Q: What surface does this minibinder cover on its target, an endonuclease domain-containing protein from Bacillota?

Target: MRKNMTKEERHLWFDFFRKYPVRVKRQVIIGKYIVDFCCERAQVIIELDGGQHYETENKKADAERTRHLERLGFLVLRYSNRDVMRNFSGVTENIDRIIRERMKKLGTI

Starting binder: VLRFRRRLPSGVVVTYEVEQLPDGSIEVDHSYQDEGAVSGLPEEEREAYVRFRILVYRELRRRRSLEEARAVAERLFAAAAR

Structure prediction before any mutation:
């Protein structure tokens, strides 16, 4: 493991994803990017705000990142670090709902 | 647990593990022998690897047994070697 998790990433990992019945991996390489969390079975990416950000020029790169990931078939969910810490149940319920919906559409449940 | 390996053109080895969960569904996982080496691959090679990985997940997660998953995986990995 090359990167230490933030407090928010640790919260989401240990208190939700590690216990989740569908496999979720951390720091997954997709194309030329490394994403925070990925449920590859559902083709869902979960990224936390504040993981990587850049100046205005890098906003164009962020849009390119999202388009690239979507072109490969992934749905990108983005949550703020504040939401993870202040509204954890709302975040996890939304992630769970979206993963379940995607698995139905992809024919894996 | 079934295990399949694929060496990428640059030498990176990817291992796929396939297991049947208690509910009968098929779960797929992947790992690398050399962490970080995949991030250094040429863009075309990395994109091709990711497309193949997505295909493996898609085709295997729909199988109803490890026997069926093995047969499908063997065909997928053989086709990728061409």

A: It covers strands and neighboring helices and loops, where hydrophobic side chains lie among charged ones. None of these binders has been made or tested; structures and binding effects alike are predictions. The starting binder is the baseline until a better design replaces it.

Q: Glu27, on the binder's third strand, forms a salt bridge with target Arg41 and a hydrogen bond to target Arg23's backbone. Does the Glu27→Leu design lose affinity?

A: Yes, predicted affinity is lost. No reliable pose emerges, but leucine can form neither polar interaction, which may explain it.

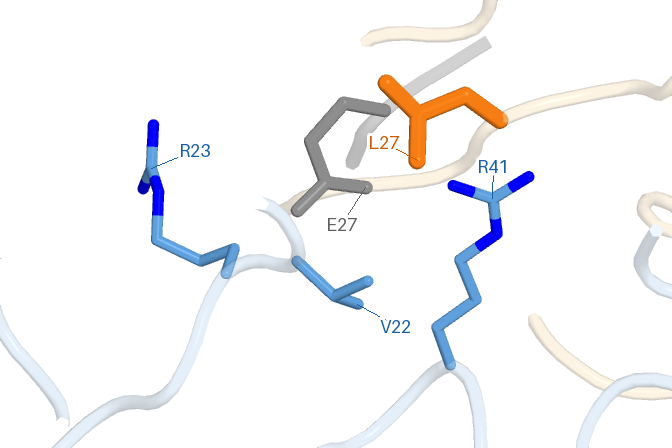
Glu27→Leu, with the old side chain gray, the new one orange, and target Val22, Arg23 and Arg41 blue. Only one of the repeated predictions is pictured each time, with dashes for its possible hydrogen bonds; the text goes by what most predictions agree on, which may be fewer bonds.

Q: Binder Asp29 pairs with target Arg23 and Lys25, while Val38, in the binder's first helix, rests on target Ile29. Would Asp29→Tyr with Val38→Leu tighten or loosen the grip?

A: Loosen it, in the prediction. The placement is uncertain; losing the charge is a plausible cause, but the mutations aren't separated.

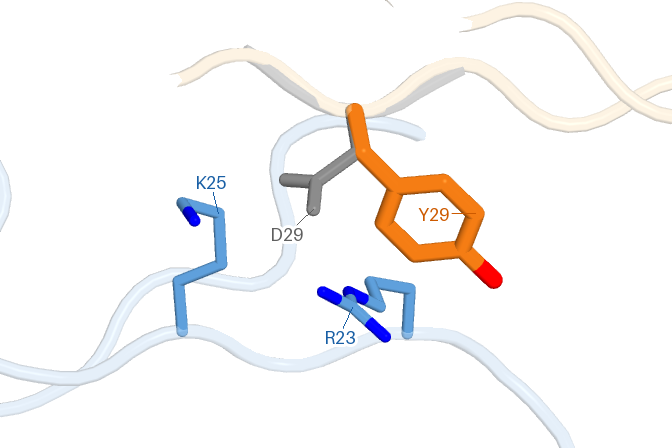
Asp29→Tyr, overlaid on the baseline pose, with target Arg23 and Lys25.

Q: Does Glu27→Arg, replacing the partner of target Arg41, make a weaker binder?

A: Yes, it is predicted weaker, with no dependable pose. A positive charge probably sits badly beside the target's arginines.

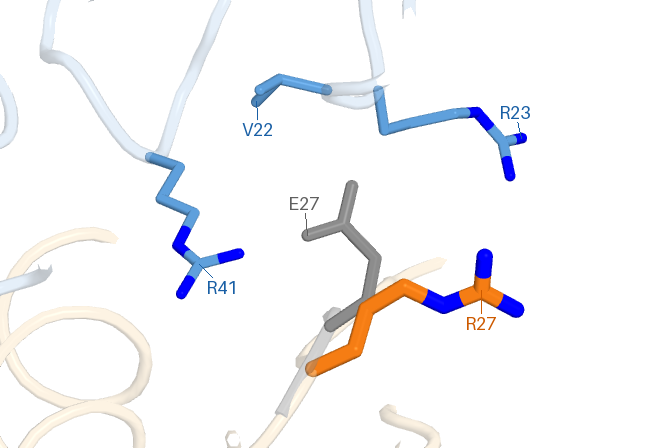
Glu27→Arg near target Arg23 and Arg41.

Q: Binder His30 lies against target Lys25, bonding through its own backbone. Arg61, in the binder's second helix, hydrogen-bonds to target Arg41's backbone and touches target Leu106 and Thr108. Does His30→Trp with Arg61→Gln improve binding, or is it a liability?

A: Neither; it's predicted neutral, so the baseline stands. Tryptophan adds contact with target Val28, while glutamine loses the hydrogen bond and target Leu106. These may offset each other.

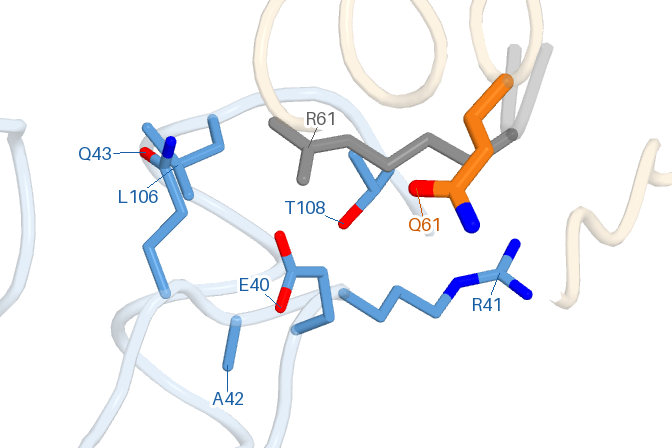
Arg61→Gln near target Arg41, Leu106 and Thr108.

Q: Binder Ser39 only grazes target Ile29. Is Ser39→Asp a neutral change?

A: Yes, neutral as modelled, and it isn't kept. Aspartate forms a salt bridge with target Arg2, perhaps just repaying the cost of shedding water.

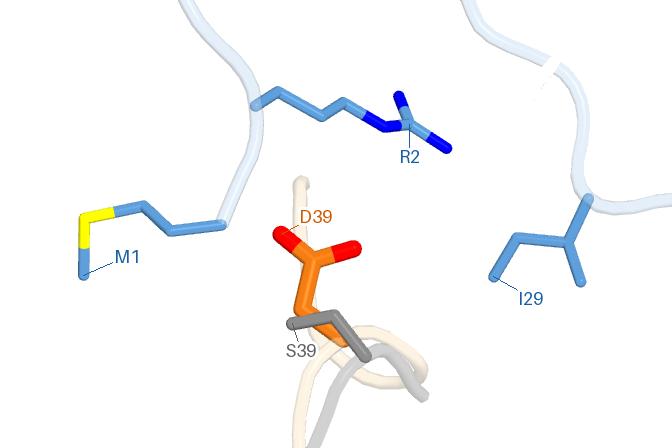
Ser39→Asp near target Met1, Arg2 and Ile29, with the old binder overlaid on the new pose.

Q: Arg53, in the binder's second helix, pairs with target Glu40 and hydrogen-bonds to target Ile29's backbone. Does Arg53→Tyr cost affinity?

A: Yes, computed affinity falls. The new contacts are unresolved, but tyrosine lacks the positive charge that seems to suit target Glu40.

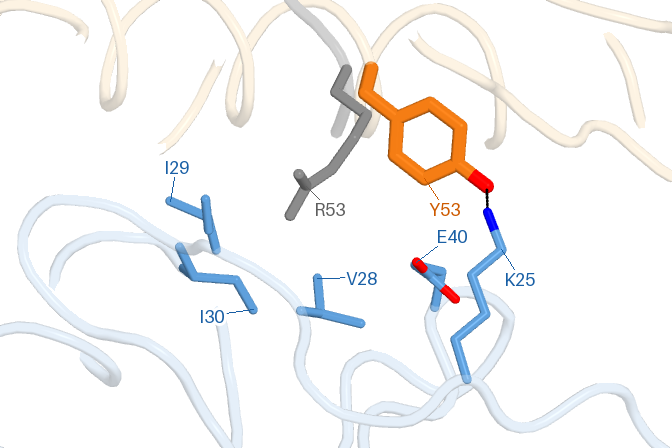
Arg53→Tyr near target Ile29 and Glu40.

Q: Binder Glu27 reaches target Arg23 and Arg41, and binder Ile54 sits against target Phe74. Would Glu27→Asp with Ile54→Trp tighten or loosen the grip?

A: It is expected to loosen, and no clear pose results. Tryptophan may be too bulky, though either mutation could be responsible.

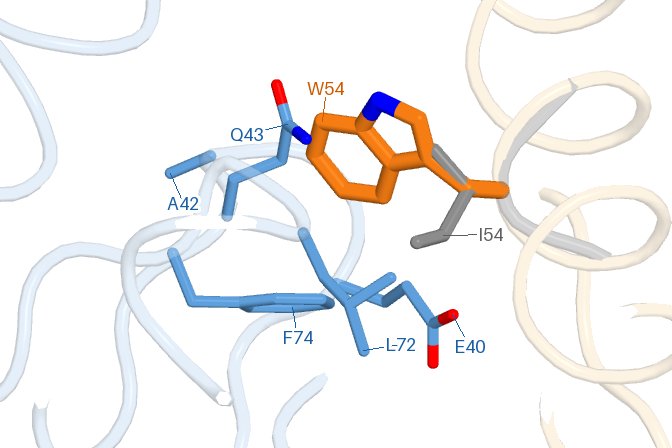
Ile54→Trp, overlaid on the baseline pose, with target Leu72 and Phe74.

Q: Tyr32, in a binder loop, has no steady target contact. Does Tyr32→Trp weaken binding?

A: Yes, predicted binding weakens and the pose is uncertain. The contacts don't explain why.

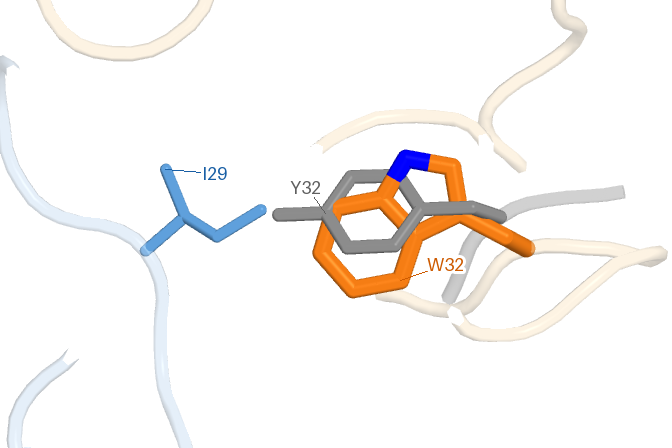
Tyr32→Trp with target Ile29.

Q: Binder Arg46 touches target Ile29 and hydrogen-bonds to target Gly31's backbone. Is Arg46→Ala, together with Ile54→Arg beside target Phe74, an improvement or a liability?

A: A predicted liability, with no trustworthy pose. Putting a charge against a hydrophobic patch may be costly, though this pair can't establish that.

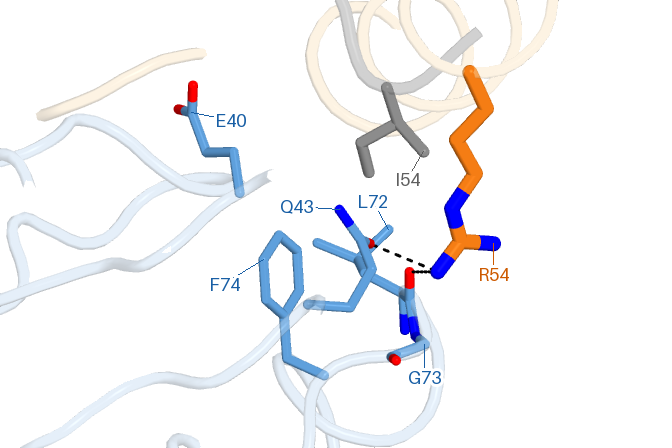
Ile54→Arg near target Leu72 and Phe74.

Q: Tyr57, on the binder's second helix, leans on target Glu40. Is Tyr57→Arg neutral?

A: No, it's computed to be detrimental. The geometry is unsettled, but the ring's packing may matter more than a possible charge pair.

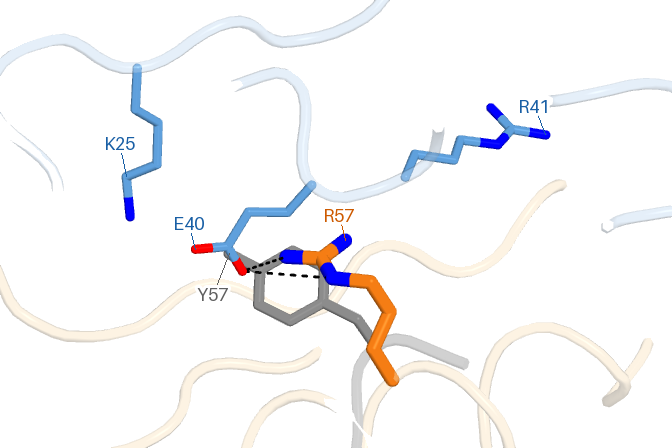
Tyr57→Arg near target Lys25, Glu40 and Arg41.

Q: Binder Arg53 and Tyr57 both contact target Glu40. Does the design with Arg53→Lys and Tyr57→Ile lose affinity?

A: Yes, according to the prediction, which gives no firm placement. Keeping the charge isn't enough here; arginine's hydrogen bonding, the ring, or both may be missed.

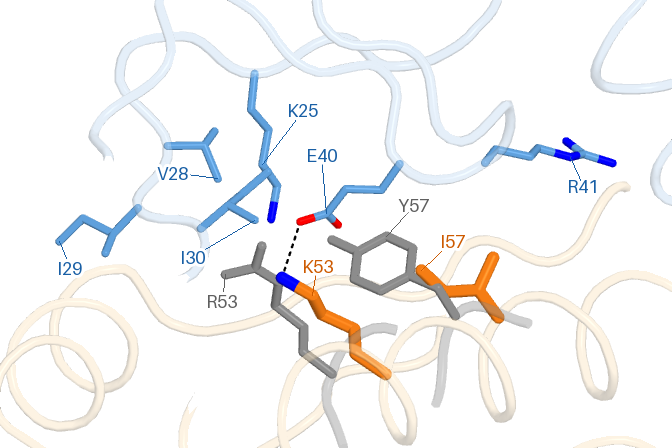
Arg53→Lys and Tyr57→Ile near target Ile29, Glu40 and Arg41.

Q: Would His30→Gln, where the binder's third strand meets target Lys25, tighten or loosen the grip?

A: Loosen it, as modelled, leaving the pose in doubt. Glutamine could keep the backbone bond, so the ring's packing probably contributes.

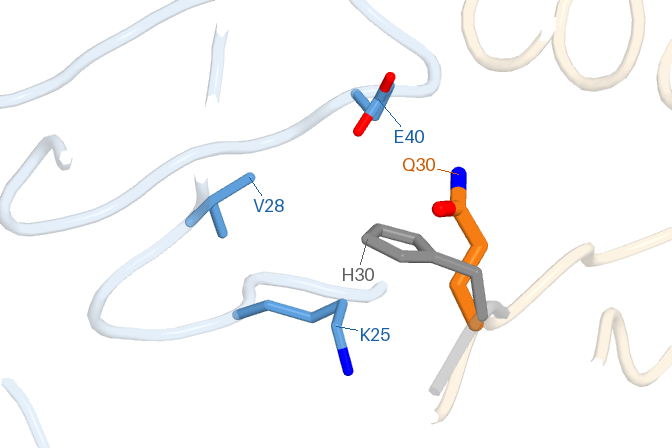
His30→Gln, overlaid on the baseline pose, with target Lys25 and Val28.

Q: Does Asp29→Thr, replacing the acid paired with target Arg23 and Lys25, make a weaker binder?

A: Yes, predicted weaker, without a reliable pose. Threonine is similar in size but uncharged, which points to the salt bridges.

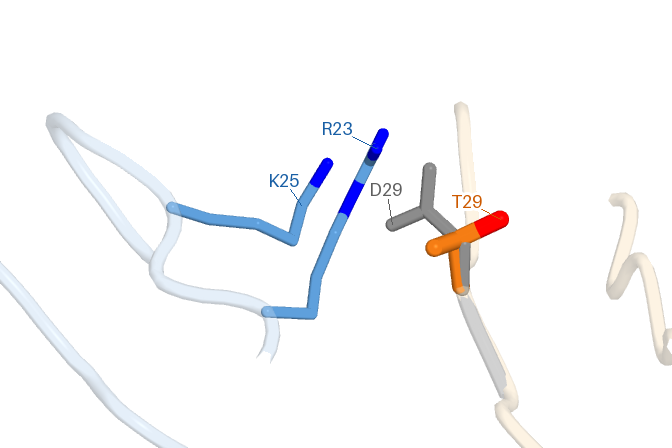
Asp29→Thr, overlaid on the baseline pose, with target Arg23 and Lys25.

Q: Binder Glu27 engages target Arg23 and Arg41, and binder Ser39 skims target Ile29. Does Glu27→Asp with Ser39→Glu improve binding, or is it a liability?

A: It improves predicted binding, and both mutations enter the baseline. Aspartate pairs with target Arg23 instead of Arg41, and glutamate lies against target Ile29 and Ile34. Glutamate's length may supply packing that serine and aspartate lack there, but neither mutation is isolated.

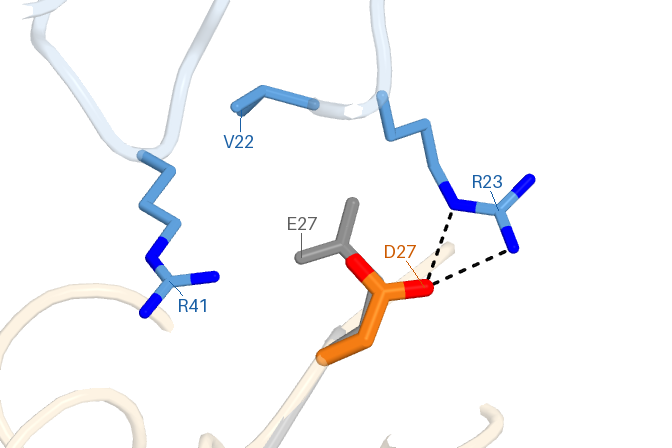
Glu27→Asp near target Arg23 and Arg41.

Q: Binder Arg53 still bonds to target Glu40 and Ile29, while binder Arg62 brushes target Leu106, Gly107 and Thr108. Is Arg53→Leu with Arg62→Val neutral?

A: No, it's predicted to be strongly detrimental, with no credible pose. Losing binder Arg53 is the likelier cause, since replacing it alone also hurts, but valine may contribute.

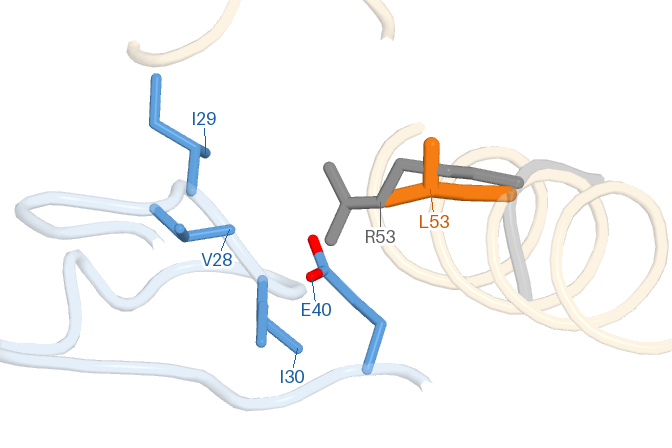
Arg53→Leu near target Ile29 and Glu40.

Q: Binder Arg61 touches target Arg41 and Leu106, bonding to the former's backbone. Does the Arg61→Trp design lose affinity?

A: No, it gains predicted affinity and becomes the baseline. The broad ring rests on target Arg41 and Thr108, perhaps making up for the hydrogen bond. Shifts elsewhere may also matter: binder Glu43 pairs with target Lys32 and binder Glu47 bonds to target His68, while binder Arg46 and Val50 leave target Ile29.

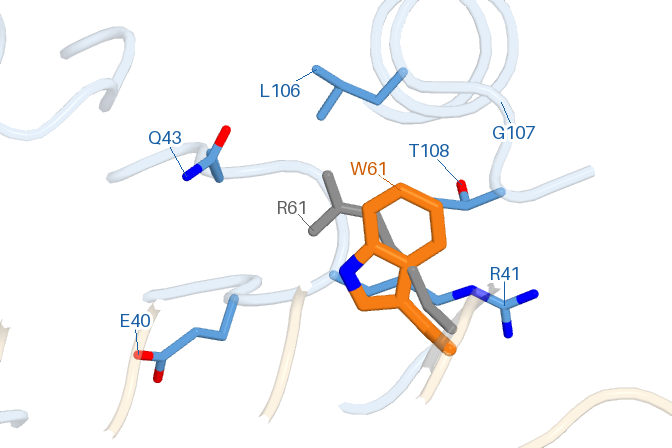
Arg61→Trp near target Arg41, Leu106 and Thr108.

Q: Binder Arg46 retains its hydrogen bond to target Gly31's backbone. Would Arg46→Ala alone tighten or loosen the grip?

A: Tighten it, in the prediction, so it joins the baseline. Alanine sits against target Gly31, binder Ile54 reaches target Leu72, and binder Trp61 reaches target Glu40. A small side chain may let the helix settle closer. That casts suspicion on Ile54→Arg in the earlier pairing, although the baseline differs.

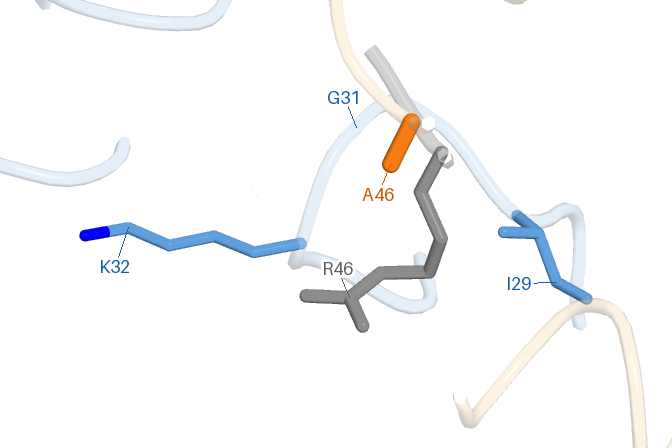
Arg46→Ala near target Ile29, Gly31 and Lys32.

Q: Binder Trp61 now contacts target Glu40, Arg41 and Thr108, and binder Arg62 hardly reaches target Leu106 and Gly107. Does Trp61→Gln with Arg62→Leu make a weaker binder?

A: No, a stronger one as computed, and both are kept. Glutamine hydrogen-bonds to target Arg41's backbone, leucine covers target Gly107, and binder Ile26 gains a backbone bond to target Arg41. Either mutation may be responsible; glutamine here also appears in an earlier neutral pair.

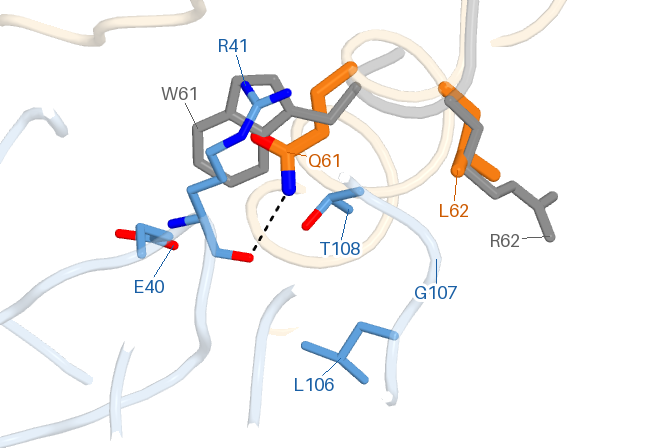
Trp61→Gln and Arg62→Leu near target Arg41, Gly107 and Thr108.

Q: Binder Ile54 nestles against target Leu72 and Phe74. Is Ile54→Gln a neutral change?

A: Yes, predicted neutral, so isoleucine stays. Glutamine still touches target Phe74 and hydrogen-bonds to target Gln43 and the backbone of target Leu72. Losses elsewhere, including binder Glu43's salt bridge to target Lys32, may cancel those gains.

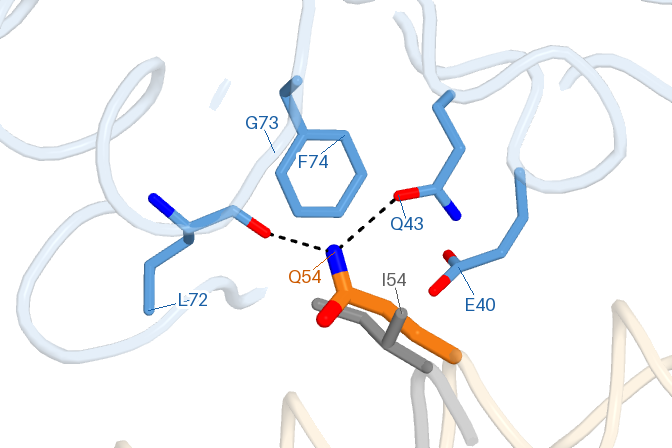
Ile54→Gln near target Gln43, Leu72 and Phe74.

Q: Which design is best overall?

A: The one carrying Glu27→Asp, Ser39→Glu, Arg46→Ala, Arg61→Gln and Arg62→Leu. It ranks far above the start, with a confidently predicted interface.

Its sequence: VLRFRRRLPSGVVVTYEVEQLPDGSIDVDHSYQDEGAVEGLPEEEAEAYVRFRILVYRELQLRRSLEEARAVAERLFAAAAR

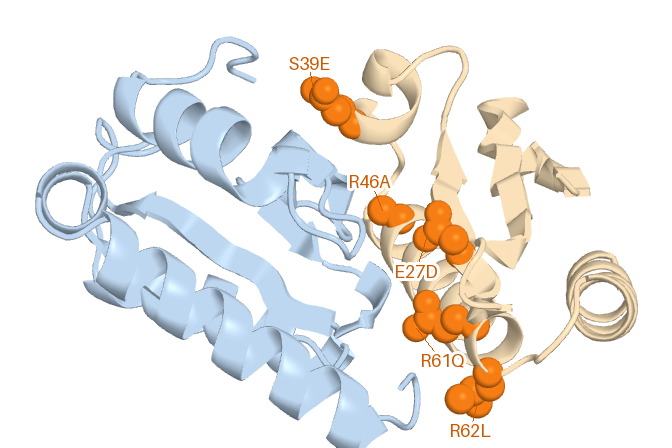
The final complex, with the target pale blue, the binder pale orange, and side chains that differ from the start as orange spheres.

Q: What does this target want from a binder?

A: On the binder's third strand, the predictions favor acids at positions 27 and 29, facing target Arg23 and Lys25, and a ring at 30. In its first helix, they favor a design with Val38 and Glu39 against target Ile29.

Along the binder's second helix, they favor a small residue at 46 against target Gly31, with Arg53 and Tyr57 at target Glu40. Binder Val50 and Ile54 cover the patch of target Ile30, Leu72 and Phe74, though glutamine is tolerated at 54. Binder Gln61 and Leu62, favored as a pair, meet target Arg41 and Gly107.

The predictions argue against removing the strand's acids, replacing Arg53, or placing glutamine at 30, tryptophan at 32 or arginine at 57. More tentatively, they discourage a bulky or charged side chain at binder position 54.